The target was thioredoxin from Bacillota: MLTITTNSFENDVLRADKPVLVDFWAQWCPYCRRIAPAFDKVGEQYADTLISGKINYDEEPQLIERFGIDTIPTLLLFKDGKVLGSVVAPASKAAIEAFIKETLAQ

The starting design was a 76-residue minibinder: GGAINFDRMEEAYREFLEEAKEDPSPEFRALVREFRRLLYLARNGSPEGEEELREFYRRHLRRMPGAPPLLEDEAQ

Modelled complex:
């Protein structure tokens, strides 16, 4: 599980040789805290096929602006340096898994 | 600019109070206390309190799922 910052973003995400699943979150956000265990389990279960990481909303304002993050938590899936898809406030591990499957299939 | 919809904001505050019972996070509880303070000041006519409530909404409340609109004319 990566902690992704503005400084590390190029190497952690854009140059990654696997898809990167990214969680945008904040310490004050209860919805972010609620989904975090499910996100962490997905990261463990999909480690062979995905890289997983988190971007702190308060600490990385340039990344928030760059990707137009309005609601948190928001998950982005990157592949080959590009955003393949996004999901806002997934409510369960199953919702995260469905997002991954649908986004990678197209 | 439109007038702040205080009824909607008080409703959101009550929902956050209920959420705080389930979330032990000191950061979220601090956010809920700040929301109450700013809402009280803005409702009682503090121009500084109103400006701070607008910024607090923009930075925090608007970012959470299901956020109510701040202004009365946004609800139409």
């Amino acid at each position: 599980m990566l902690t992704i910052t503005t400084n590390s973003f190029e190497n952690d995400v854009l140059r990654a040789d696997k898809p990167v699943l990214v969680d945008f979150w904040a310490q004050w956000c209860p919805y972010c805290r609620r989904i975090a265990p499910a996100f962490d389990k997905v990261g463990e279960q999909y480690a062979d096929t995905l890289i997983s990481g988190k971007i702190n909303y308060d600490e990385e304002p340039q990344l928030i602006e760059r990707f137009g993050i309005d609601t948190i938590p928001t998950l982005l899936l990157f592949k080959d340096g590009k955003v393949l898809g996004s999901v806002v406030a997934p409510a369960s591990k199953a919702a995260i898994e469905a997002f991954i499957k649908e986004t990678l299939a197209q | 600019g439109g007038a702040i919809n205080f009824d909607r904001m008080e409703e959101a505050y009550r929902e956050f109070l209920e959420e705080a019972k389930e979330d032990p996070s000191p950061e979220f509880r601090a956010l809920v206390r700040e929301f109450r303070r700013l809402l009280y000041l803005a409702r009682n006519g503090s121009p500084e309190g109103e400006e701070e409530l607008r910024e607090f909404y923009r930075r925090h409340l608007r970012r959470m799922p299901g956020a109510p609109p701040l202004l009365e004319d946004e609800a139409q």

The site centred on target Trp28, Pro30 and Tyr31, around the redox-active Cys29. Target Gln27, Arg33 and Arg34 bordered this patch, and the site extended to Tyr57, the loop from Ile69 to Ile72, and Ala89. All structures and binding effects described here were computed, and none is an experimental finding.

In the starting model, binder Phe28, Leu31, His60, Met64 and Pro65 covered the central patch. Binder Glu19 and Asp23 paired with the two target arginines, while binder Arg63 reached the loop around target Asp70. Each step altered the working design, meaning the best binder up to that point, and all replacements refer to binder residues.

## Step 1: Positions 28, 31 and 65

Incorporating Phe28 to Ser, Leu31 to Phe and Pro65 to Ile was predicted to reduce affinity sharply. In the binder's second helix, Phe28 had rested on target Pro30 and Leu31 on target Trp28, while the loop residue Pro65 had met target Tyr31, Thr71 and Ala89. The variant could not be placed reliably on the target. Reshaping three nonpolar contacts probably spoiled the fit, though no single replacement could be blamed. The starting design was kept.

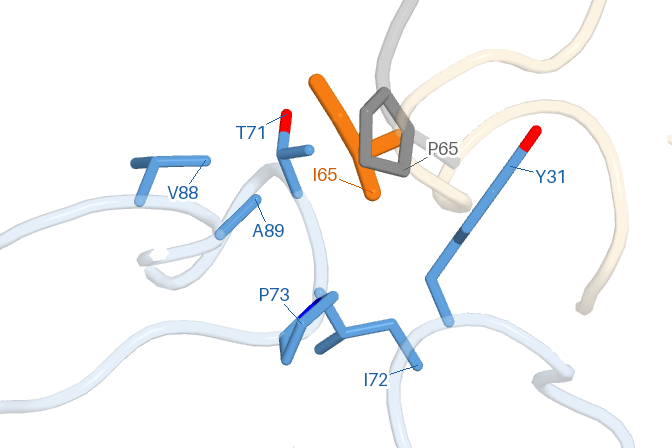
Pro65 to Ile near target Tyr31, Thr71 and Ala89, with the old side chain gray, the new one orange and target residues blue. In every panel, a dashed line is a polar contact in that particular model; some don't hold up in repeat predictions, and the text doesn't count them.

## Step 2: Position 25

The Ser25 to Asp replacement severely compromised predicted affinity for the target. The serine, in the loop before the second helix, had hydrogen-bonded to target Arg33. Aspartate might seem a natural partner for arginine, yet no dependable complex emerged. An extra negative charge may have been poorly tolerated near binder Asp23 and Glu27. The replacement was dropped.

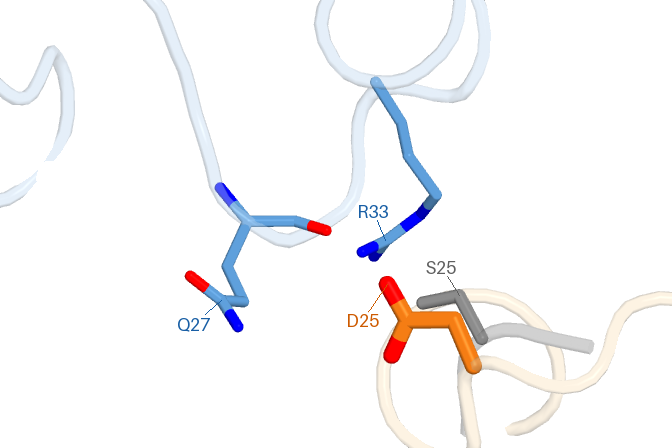
Ser25 to Asp, overlaid on the earlier pose beside target Gln27 and Arg33.

## Step 3: Positions 16, 19 and 23

When the binder underwent Phe16 to Asp, Glu19 to Gly and Asp23 to Glu, its complex was expected to form much less readily. In the first helix, Phe16 had only grazed target Tyr31, while Glu19 had touched target Pro30 and paired with target Arg34. Asp23, in the following loop, had formed a salt bridge with target Arg33. The variant's placement was uncertain, and it was discarded. Glycine and a new charge in place of a hydrophobic ring could both have destabilised the helix.

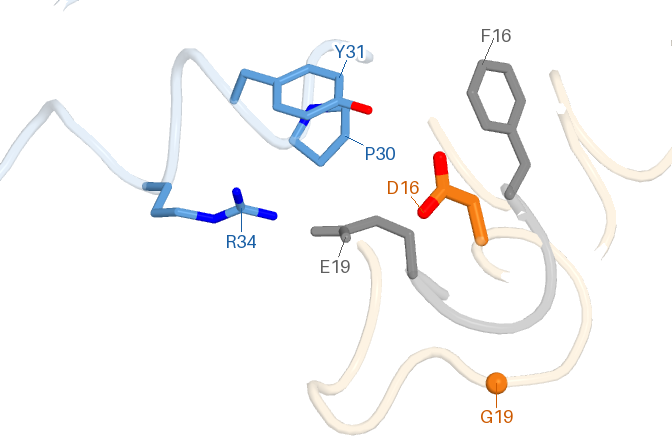
Phe16 to Asp and Glu19 to Gly, superimposed on the earlier pose near target Pro30, Tyr31 and Arg34.

## Step 4: Position 27

Once Glu27 to Ala was in the sequence, computed affinity was higher. This second-helix position lay against target Gln27 and Trp28 both before and after, so the contacts alone did not explain the gain. Alanine favors helices and may have supplied the packing without the cost of holding a carboxylate beside an aromatic ring. Ala27 entered the working design.

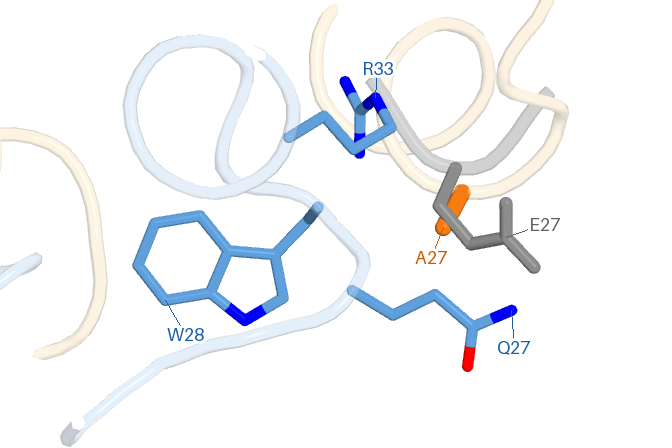
Glu27 to Ala beside target Gln27, Trp28 and Arg33.

## Step 5: Position 31

Incorporating Leu31 to Ala greatly reduced modelled affinity. Leucine had reached from the second helix to target Trp28, and with alanine the binder found no well-defined position. A methyl group was probably too short to cover the indole ring. Because this replacement came alone, it showed that the prediction depended on Leu31, which was retained.

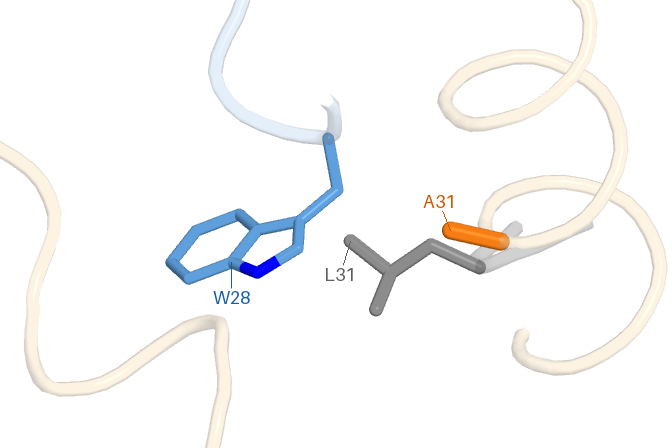
Leu31 to Ala next to target Trp28.

## Step 6: Positions 60 and 63

The His60 to Lys and Arg63 to His replacements, both in the third helix, compromised predicted affinity. Lys60 still lay against target Trp28. Arg63 had packed and hydrogen-bonded with target Tyr57, bonded to the backbones of target Ile69, Asp70 and Ile72, and formed a salt bridge with Asp70. Histidine preserved much of this network but lost the Ile69 bond and exchanged the salt bridge for a hydrogen bond.

Elsewhere, binder Met64 gained contact with target Pro30, and binder Arg59 lost its backbone bond to target Tyr57. Weaker charge pairing at position 63 was a plausible cause, though this step did not isolate it. The pair was set aside.

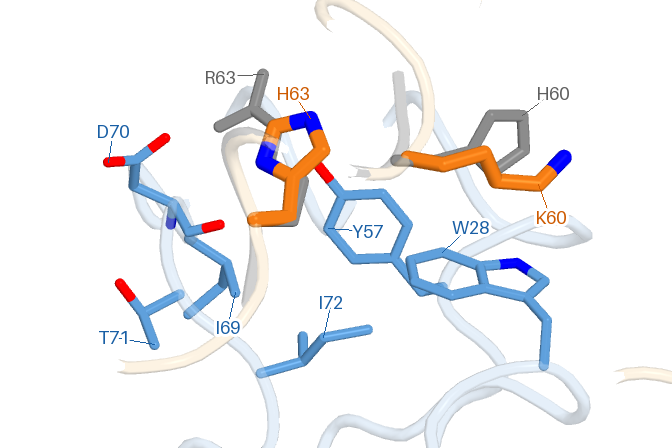
Arg63 to His and His60 to Lys with target Trp28, Tyr57 and Ile69 through Ile72.

## Step 7: Positions 28 and 63

With Phe28 to Val and Arg63 to Glu, the complex was predicted to form far less readily. In the working design, Phe28 touched target Trp28 and Pro30, and Arg63 paired with target Asp70. The variant gave no trustworthy arrangement and was rejected. Valine offers less surface than phenylalanine, and glutamate would face a like charge, so either could have contributed.

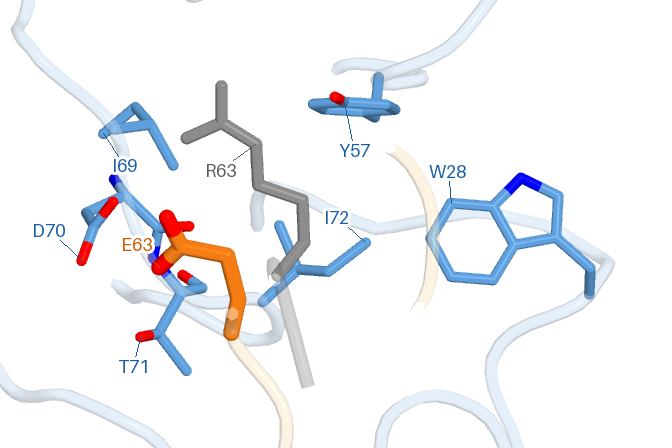
Arg63 to Glu, laid over the earlier pose near target Tyr57, Asp70 and Ile72.

## Step 8: Position 28

Once Phe28 to Ile was in place, predicted affinity was much lower. Isoleucine still met target Trp28 and Pro30 and also reached Arg33, while binder Phe16 gained contact with target Pro30. However, binder Ser25 lost its bond to target Arg33, Ala27 its packing against target Trp28, and Arg59 its backbone bond to target Tyr57. A branched side chain in place of a flat ring apparently shifted how the binder sat, suggesting that hydrophobicity alone was insufficient. Phe28 stayed.

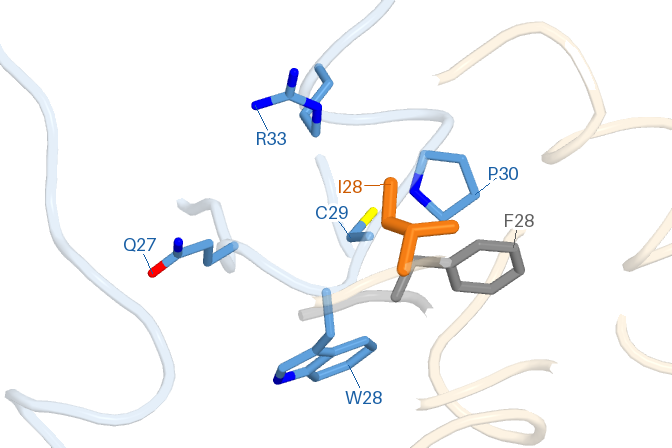
Phe28 to Ile among target Trp28, Pro30 and Arg33.

## Step 9: Positions 23, 59 and 65

Incorporating Asp23 to Leu, Arg59 to Ala and Pro65 to Asp was expected to reduce affinity steeply. Leucine could not reproduce the salt bridge to target Arg33, and aspartate put a charge where proline had fitted against target Tyr31, Thr71 and Ala89. Arg59, in the third helix, had bonded to target Tyr57 through its backbone, which alanine could in principle do too. Without a reliable model of the complex, these effects remained unresolved. None of the replacements was kept.

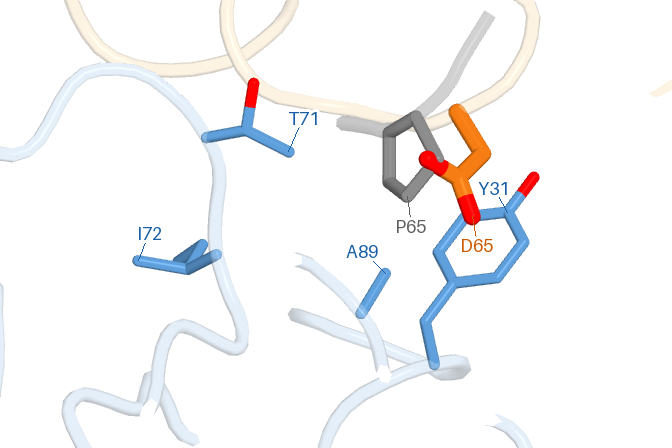
Pro65 to Asp, overlaid on the earlier pose by target Tyr31, Thr71, Ile72 and Ala89.

## Step 10: Position 23

The Asp23 to Gly replacement weakened computed affinity for the target. The salt bridge to target Arg33 disappeared, and glycine made no lasting contact. Binder Ser25 switched its hydrogen bond from target Arg33 to the backbone of target Gln27, and binder Arg62 lost a salt bridge with target Asp70. The missing charge pair, perhaps with a looser loop, could account for the decline. Asp23 was retained.

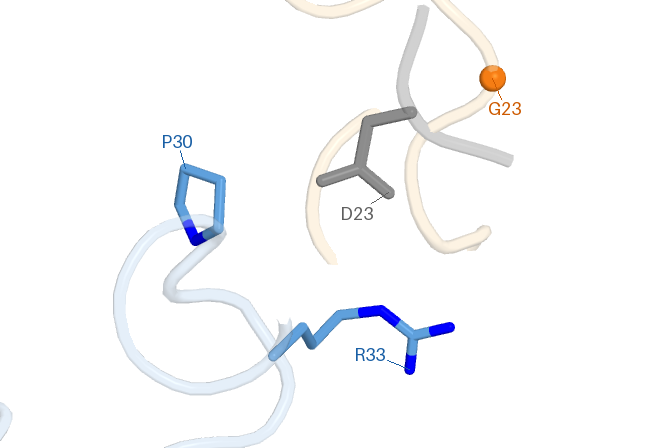
Asp23 to Gly near target Pro30 and Arg33.

## Step 11: Positions 27 and 63

After the binder underwent Ala27 to Ile and Arg63 to Tyr, its complex was expected to form much less readily. No convincing bound structure was obtained. Isoleucine may have crowded target Gln27 and Trp28 where alanine had fitted, and tyrosine lacked the charge that arginine had offered target Asp70. The two effects were not separated, and the working design stood.

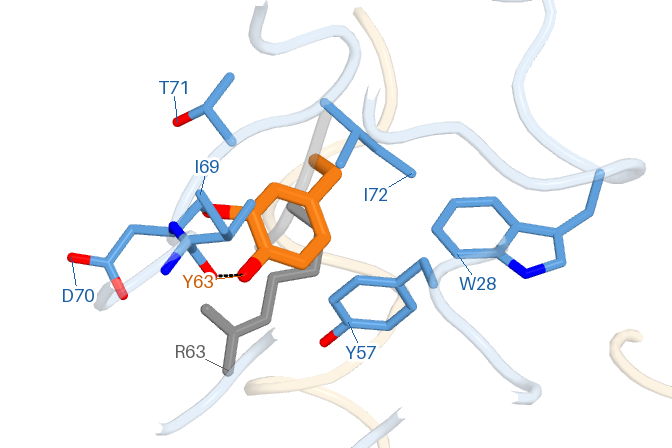
Arg63 to Tyr with target Trp28, Tyr57 and the loop around Asp70.

## Step 12: Position 28

Once Phe28 to Tyr was in the sequence, modelled affinity was lower. The ring stayed on target Pro30 but left target Trp28. Binder Glu19 also lost contact with target Pro30, and binder Arg62 its salt bridge to target Asp70. The penalty was smaller than with isoleucine, consistent with a site that preferred an aromatic ring but accommodated the added hydroxyl poorly. Tyrosine was not adopted.

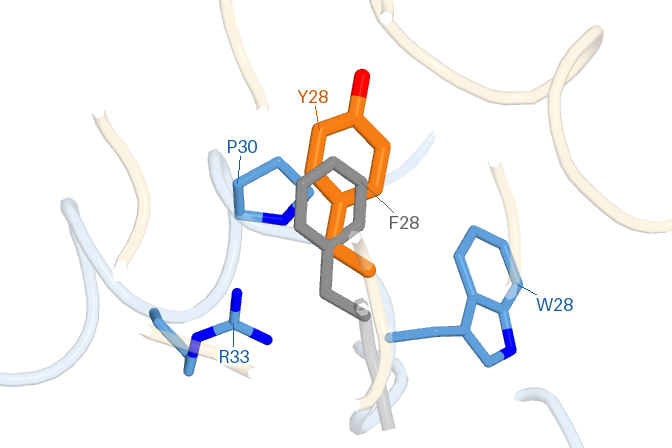
Phe28 to Tyr beside target Trp28, Pro30 and Arg33.

## Step 13: Positions 25 and 60

Incorporating Ser25 to Phe and His60 to Lys was predicted to boost affinity. Phe25 gave up the serine's hydrogen bond to target Arg33 but still lay against that residue. Lys60 maintained contact with target Trp28, although binder Phe28 no longer touched it.

An aromatic face can pack favorably along arginine, which may have outweighed the lost bond. Lys60 had also appeared in the weaker variant of step 6, but neither replacement was tested alone, so the gain belonged to the pair. Both were carried forward.

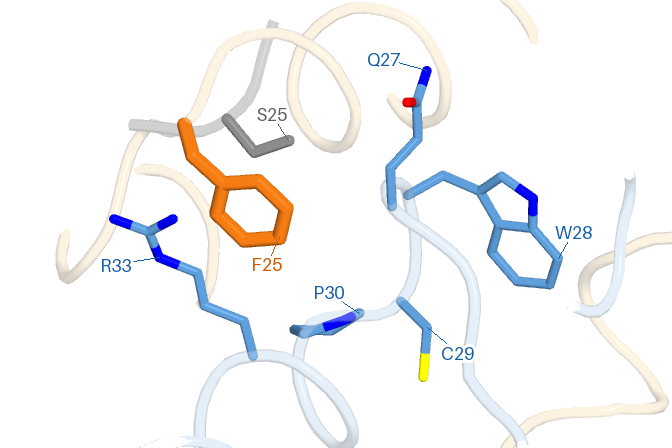
Ser25 to Phe near target Gln27, Trp28, Pro30 and Arg33.

## Step 14: Positions 31, 62 and 63

The Leu31 to Asp, Arg62 to Ala and Arg63 to Glu replacements badly compromised expected affinity. Leu31 had covered target Trp28, and both third-helix arginines had formed salt bridges with target Asp70. The variant had no clear binding position and was dropped. Placing one acid against a hydrophobic ring and another opposite an aspartate, while removing both positive partners, probably mismatched two parts of the site.

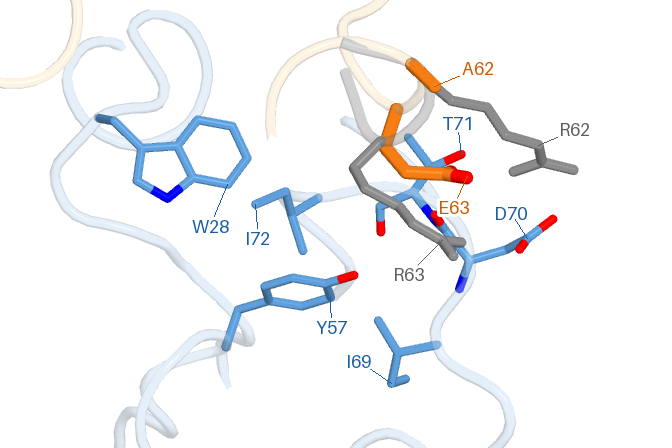
Arg63 to Glu and Arg62 to Ala, superimposed on the earlier pose near target Tyr57 and Asp70.

## Step 15: Positions 10, 19 and 22

With Glu10 to Asp, Glu19 to Ile and Glu22 to Arg in the first helix, the complex was predicted to form more readily. Ile19 kept the contact with target Pro30 and gave up the salt bridge to target Arg34. Positions 10 and 22 had no persistent target contact before or after. Isoleucine may have suited the nonpolar proline ring better, though indirect effects of the other two replacements could not be excluded. All three joined the working design.

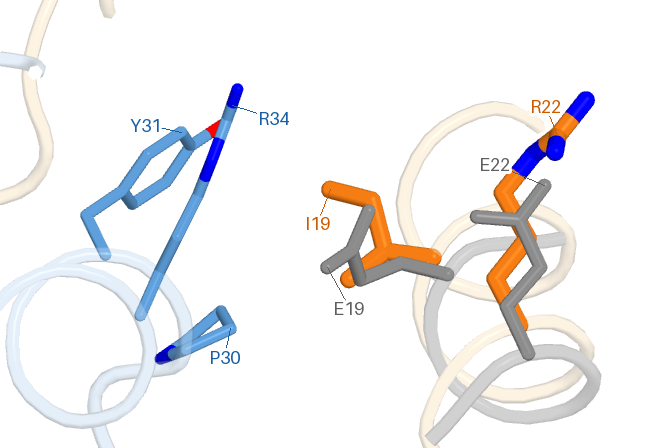
Glu19 to Ile and Glu22 to Arg with target Pro30, Tyr31 and Arg34.

## Step 16: Position 29

Once Arg29 to Val was introduced, computed affinity was higher. Neither residue at this second-helix position made sustained contact with the target, so the contacts offered no explanation. An effect on the binder's own packing or charge was possible. Val29 was kept.

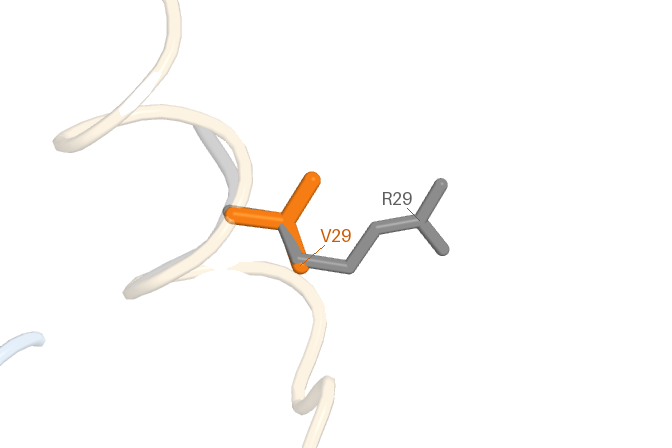
Arg29 to Val, with no target residue near enough to be shown.

## Step 17: Position 65

Incorporating Pro65 to Glu greatly reduced predicted affinity. Glutamate still touched target Ala89 and added a backbone hydrogen bond with target Ile72, while binder Met64 gained contact with target Cys29. Packing against target Tyr31 and Thr71 was lost at position 65, however. The new contacts apparently could not make up for proline's compact, rigid, nonpolar ring, and Pro65 remained.

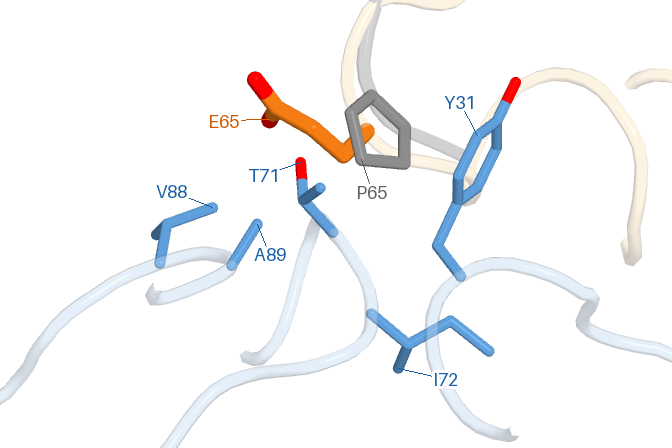
Pro65 to Glu among target Tyr31, Thr71, Ile72 and Ala89.

## The final design

The best design overall was the one reached in step 16: GGAINFDRMDEAYREFLEIAKRDPFPAFVALVREFRRLLYLARNGSPEGEEELREFYRRKLRRMPGAPPLLEDEAQ

It carried Glu10 to Asp, Glu19 to Ile, Glu22 to Arg, Ser25 to Phe, Glu27 to Ala, Arg29 to Val and His60 to Lys. Its predicted binding was far better than that of the starting design, and its interface was modelled with confidence.

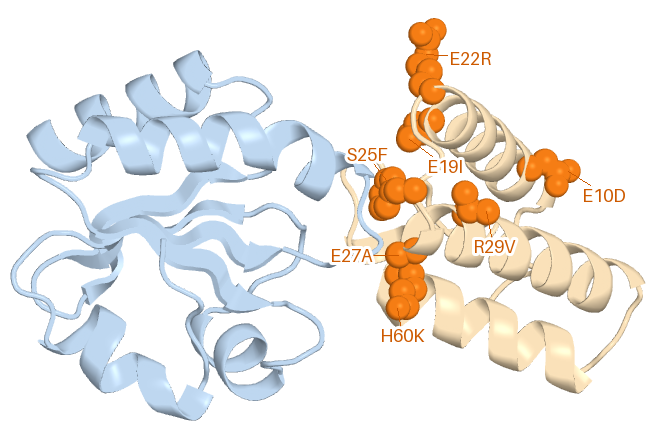
The whole final complex, with the target pale blue, the binder pale orange and side chains that differ from the start as orange spheres.

## What the target wanted from a binder

The predictions favored closely fitted nonpolar side chains over target Trp28, Pro30 and Tyr31. Single replacements supported phenylalanine at binder position 28, leucine at 31, proline at 65 and a small alanine at 27. Binder Met64 also covered this patch but was never varied. Binder Ile19, Phe25 and Lys60 completed the packing, with Phe25 finally touching target Trp28, Pro30 and Arg33, although each arrived together with other replacements.

Around that core, the models favored complementary charges: binder Asp23 against target Arg33, and binder Arg62 and Arg63 against target Asp70. Arg63 also bonded to target Tyr57 and the nearby loop backbone. Every variant lacking it fared worse, though it was never replaced alone. The salt bridge to target Arg34 and the hydrogen bond from binder position 25 were both absent from the final design.

The predictions argued against acids at binder positions 25 and 65, alanine at 31, glycine at 23, and even isoleucine or tyrosine at 28. Added contacts did not ensure better predicted binding when the existing fit was disturbed.